Engineer: The target is a PFL_4709 family integrating conjugative element protein from Marinobacterium: MKRLLPALLITSLASAVSAEEIQSVMVWHDSDRAPVTDDYRFAPGTEIYVFDMALQRQAEARMNSDLGKRGLAFGPDIGSNQARTKDALRRYMSTEDFEEVSRELKAFGYGMSAAMQYRIERVPSILLNERYLVIGVNSVDEAVSLFLQEVN

The starting design is a 65-residue minibinder: MKITTKEFFLILILILEIIKEDFGEEGLKEMFPPLDKKTVNYGAKFEENPDKKYDGSKDKYIIKI

Where does it sit?

Analyst: Its first helix lies against target Met63, Leu89 and Met93, its third helix meets target Tyr49 and Tyr110, and its terminal strand pairs with target Arg131 through Ile135. All structures and outcomes here are computed predictions, untested by experiment.

Engineer: With that as the template, what does T39V do in the third helix?

Analyst: It is predicted to be harmless, with no gain. Thr39 rests on target Lys106 and Tyr110, while valine finds no lasting partner, suggesting that this packing matters little. The template stays.

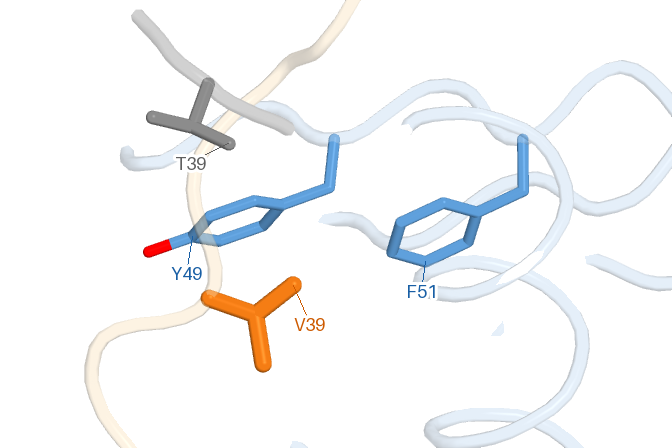
T39V near target Tyr49 and Phe51, with the old binder overlaid on the new pose, the old side chain gray, the new orange and target residues blue. Each close-up shows one of several predicted models, with close polar atoms joined by dashes; the description keeps to bonds found in a majority of the models.

Engineer: And G43A, in the same helix?

Analyst: This is predicted to stabilize the complex greatly. Glycine only grazes target Leu55, whereas alanine settles against target Phe108 and Met112 as the pose shifts. Binder Thr5 gains a hydrogen bond to target Glu60, though binder Phe8 and Phe9 leave Phe108. The added methyl probably fills a hydrophobic space and steadies the helix. This variant becomes the template.

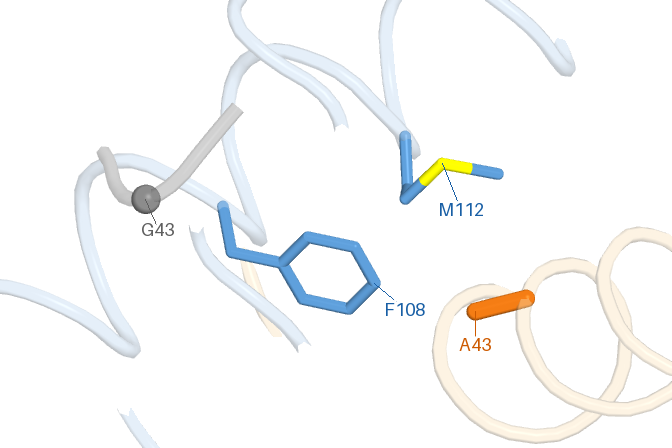
G43A with target Phe108 and Met112, the old binder overlaid on the new pose.

Engineer: What about I63M, in the strand?

Analyst: The prediction is neutral, so the template stands. Both residues contact target Leu133 and hydrogen-bond to it through the backbone.

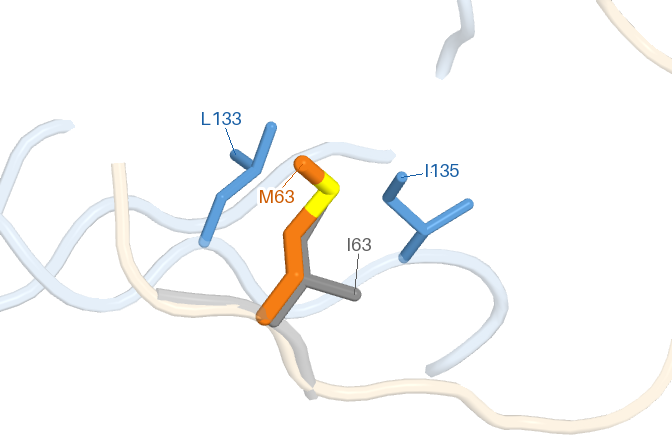
I63M with target Leu133 and Ile135.

Engineer: And K64Q next door?

Analyst: It is predicted to be harmless but is not adopted. Glutamine removes a positive charge near target Arg131 and still touches target Tyr132, so any repulsion seems minor.

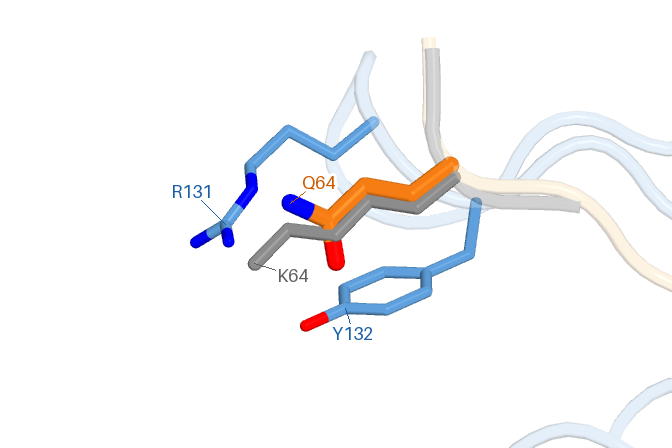
K64Q with target Arg131 and Tyr132.

Engineer: How does E21Q fare in the first helix?

Analyst: Predicted stability is about the same, and Glu21 stays. Its salt bridges to target Lys86 and Arg90 give way to a hydrogen bond with Arg90, which may partly compensate.

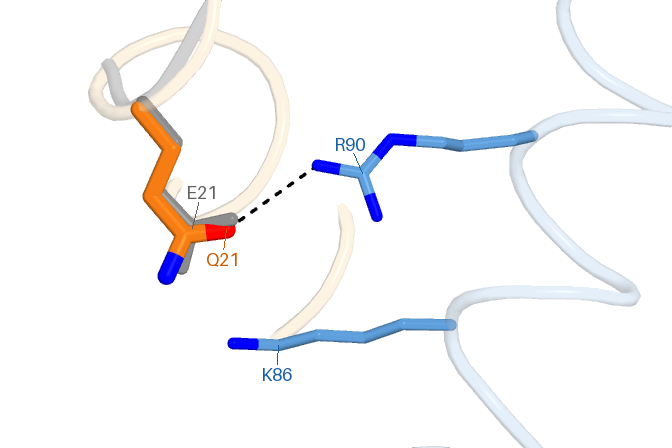
E21Q with target Lys86 and Arg90.

Engineer: What about Y54K, in the loop before the strand?

Analyst: It is predicted to be harmless, leaving the template unchanged. Tyrosine hydrogen-bonds to target Asp30 and lies against target Arg33 and Val123. Lysine holds no stable contact, and binder Lys53 loses its backbone bond to Val123. New packing elsewhere, including binder Phe46 on target Arg122, might offset this.

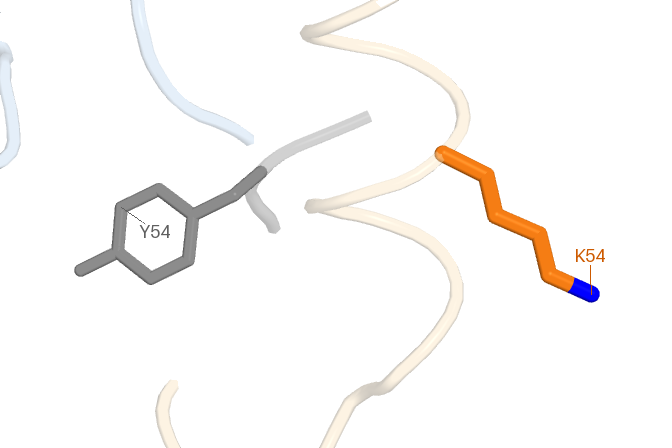
Y54K, with the old binder overlaid on the new pose and no target residue near enough to draw.

Engineer: And K38F in the third helix, with I65L at the terminus?

Analyst: Together they are predicted to be neutral, and neither is kept. Either residue at binder position 38 touches target Met116. Leu65 retains the backbone bond to target Arg131 while trading target Tyr118 and Leu127 for Leu133, an exchange of hydrophobic partners.

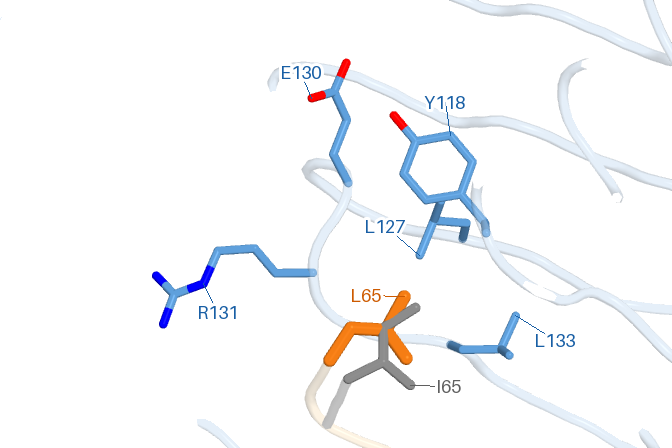
I65L with target Tyr118, Leu127, Glu130, Arg131 and Leu133.

Engineer: What does I63A do to the strand?

Analyst: It is predicted to be harmless, though Ile63 remains in the template. Alanine loses the packing against target Leu133 but preserves the backbone bond. Taken with I63M, this suggests that strand pairing matters more here than side-chain size.

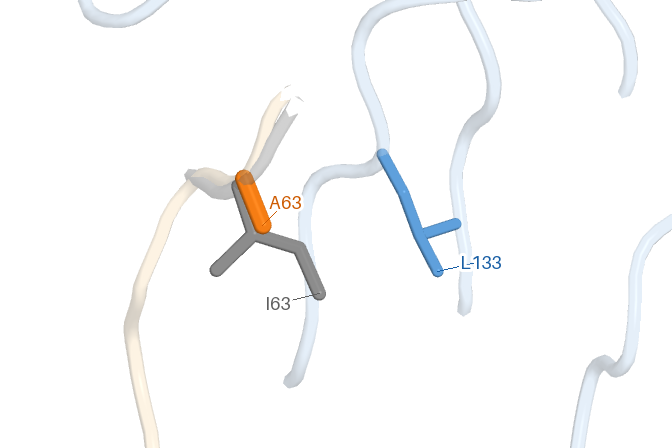
I63A with target Leu133.

Engineer: And I11Y, in the first helix?

Analyst: No real change is predicted, so Ile11 stays. Tyrosine keeps target Met63 but exchanges target Phe74, Ile78 and Leu89 for Leu67 and Thr85. This mostly nonpolar patch apparently accommodates a ring without rewarding it.

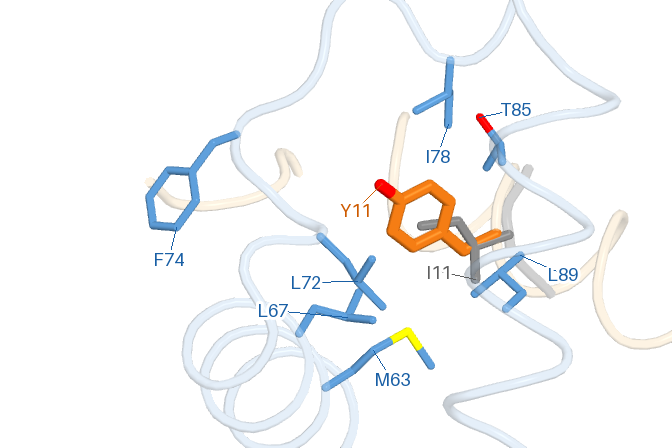
I11Y with target Met63, Leu67, Phe74, Ile78, Thr85 and Leu89.

Engineer: What about D59E in the loop, with I62L in the strand?

Analyst: The pair is predicted to be harmless and is not carried forward. Either acid only brushes target Ile135. Leu62 keeps isoleucine's target partners, Tyr132, Val134, Phe147 and Glu150, and adds Leu146 without evident benefit.

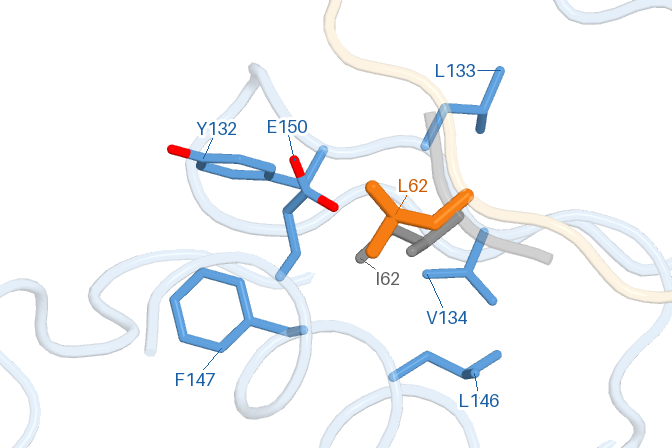
I62L with target Tyr132, Val134, Leu146, Phe147 and Glu150.

Engineer: And I15W in the first helix, with K53L in the loop?

Analyst: They are predicted neither to stabilize nor to destabilize the complex, so the template holds. Tryptophan retains target Met93 and Phe98 and swaps target Leu89 for Leu105. Leu53 touches target Arg33 but lacks lysine's backbone bond to target Val123. Gains and losses may cancel.

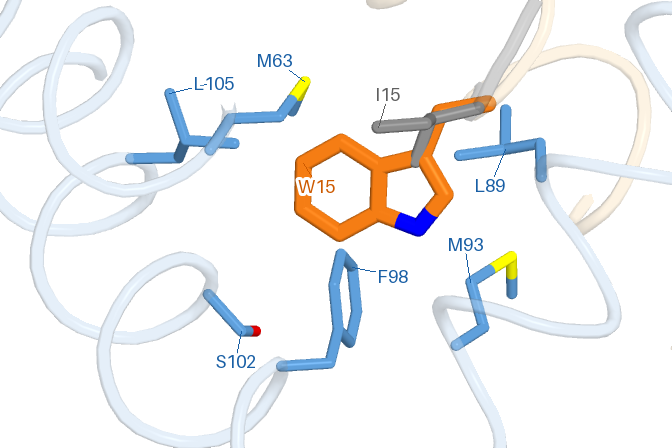
I15W with target Leu89, Met93, Phe98 and Leu105.

Engineer: How about I18Y, a turn further along that helix?

Analyst: It is predicted to be harmless, and is not kept. Both side chains lie against target Lys86, Leu89, Arg90 and Met93. The ring finds no new partner, while binder Leu10 and Leu14 lose some packing.

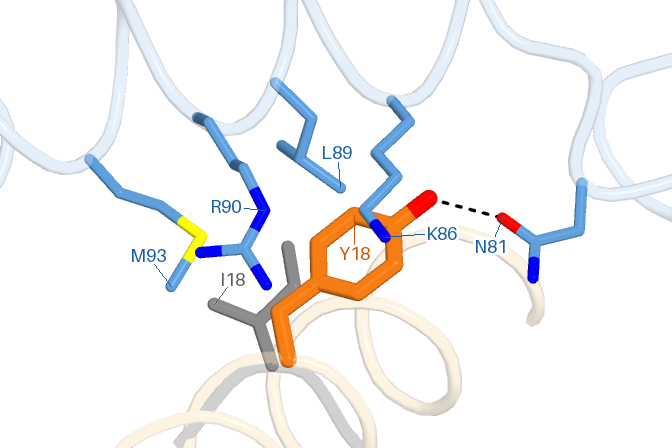
I18Y with target Lys86, Leu89, Arg90 and Met93.

Engineer: And I3N, in the opening loop?

Analyst: The predicted effect is neutral, and Ile3 stays. Isoleucine contacts target Met63, Asn64 and Phe74, with a backbone hydrogen bond to Asn64, whereas polar asparagine makes no persistent contact. The contacts do not clearly explain why this loss is tolerated.

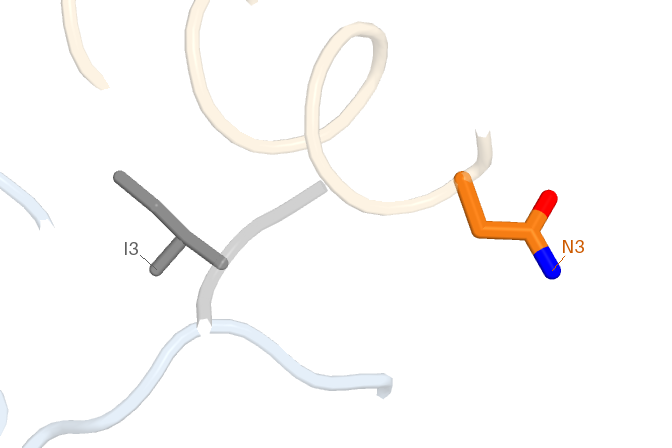
I3N, with the old binder overlaid on the new pose and no target residue near enough to draw.

Engineer: What about P34A, just before the third helix, with E47Y within it?

Analyst: This variant is predicted to be helpful. Glu47 scarcely reaches target Arg33 and Gln56, but tyrosine nestles among target Met53, Gln56, Phe108 and Met112 and hydrogen-bonds to the Met53 backbone. Ala34 keeps proline's contacts with target Gly109 and Tyr110, losing Lys106. Binder Asp51 also gains a salt bridge to target Arg33. An aromatic ring with a hydroxyl plausibly suits that largely hydrophobic patch, but neither replacement appears alone, so the credit belongs to the pair. Both enter the template.

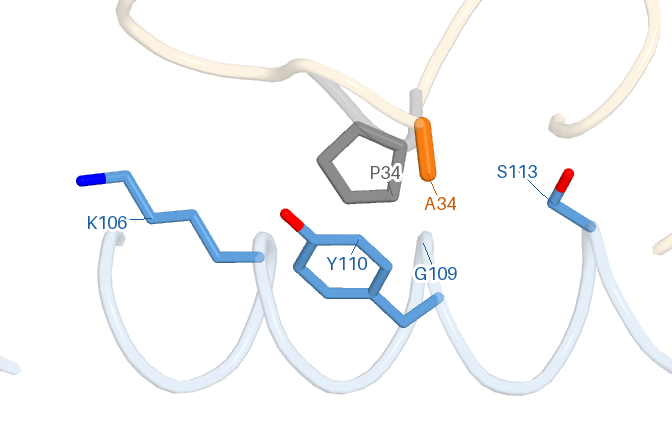
P34A with target Lys106, Gly109, Tyr110 and Ser113.

Engineer: And Y54Q with D55Q, in the loop before the strand?

Analyst: They are predicted to be harmless, with no change of template. Gln54 keeps target Arg33 but loses Asp30 and Val123, and Gln55 gives up the salt bridge to target Arg122. These interactions appear dispensable.

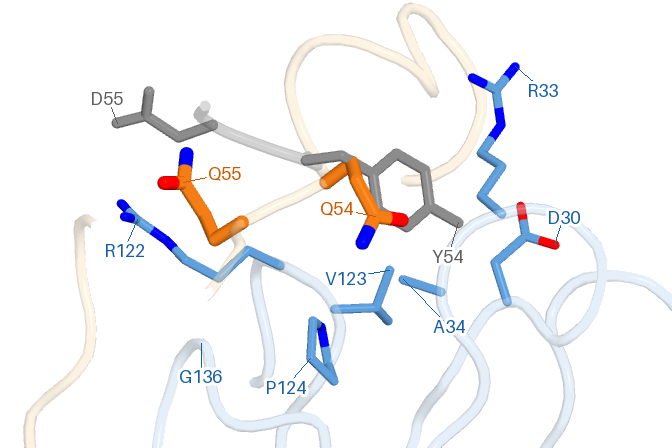
Y54Q and D55Q with target Asp30, Arg33, Arg122 and Val123.

Engineer: What about K53R in that loop, with Y61L in the strand?

Analyst: Predicted stability hardly moves, and neither is adopted. The backbone bonds to target Val123 and Ile135 survive, which may be why losing tyrosine's packing against Ile135 costs little.

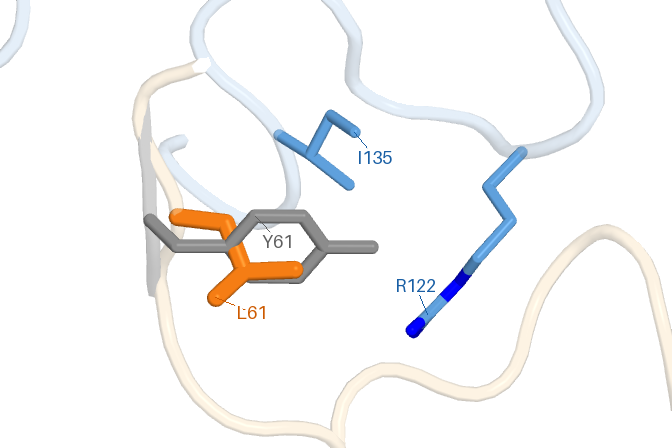
Y61L with target Arg122 and Ile135.

Engineer: And K53W?

Analyst: It is predicted to be harmless but no improvement, so Lys53 stays. Tryptophan preserves the backbone bond to target Val123 and adds packing there and against target Met53. The contacts leave the lack of benefit unexplained.

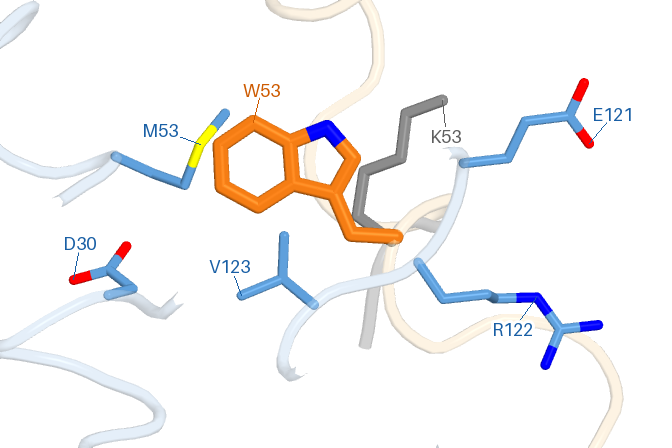
K53W with target Asp30, Met53, Glu121, Arg122 and Val123.

Engineer: Which design comes out best overall?

Analyst: The one carrying G43A, P34A and E47Y, predicted to form a far more stable complex than the starting design: MKITTKEFFLILILILEIIKEDFGEEGLKEMFPALDKKTVNYAAKFYENPDKKYDGSKDKYIIKI

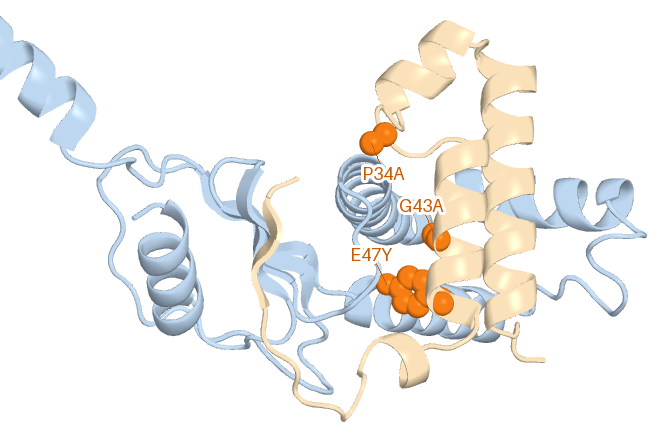
The final complex, with the target pale blue, the binder pale orange and the side chains from P34A, G43A and E47Y as orange spheres.

Engineer: So what does this target want from a binder?

Analyst: The predictions favor a third helix that covers target Met53, Phe108 and Met112. Alanine at binder position 43 has the clearest support, followed by Tyr47 together with Ala34.

In the first helix, hydrophobic binder residues 8, 11, 14, 15 and 18 cover the surface around target Leu89, Met93 and Leu105, while acidic residues 17, 21 and 22 face target Lys86 and Arg90, although the charge at 21 seems optional. Binder residues 61, 63 and 65 pair with the target strand through their backbones and tolerate the side chains tried, while position 62 accepts isoleucine or leucine against target Val134 and Phe147.

No variant is predicted to be clearly harmful, so the evidence on what to avoid is limited to glycine at binder position 43 and the combination of Pro34 with Glu47. The predictions also give no reason to add bulk in the first helix or to remove peripheral charges.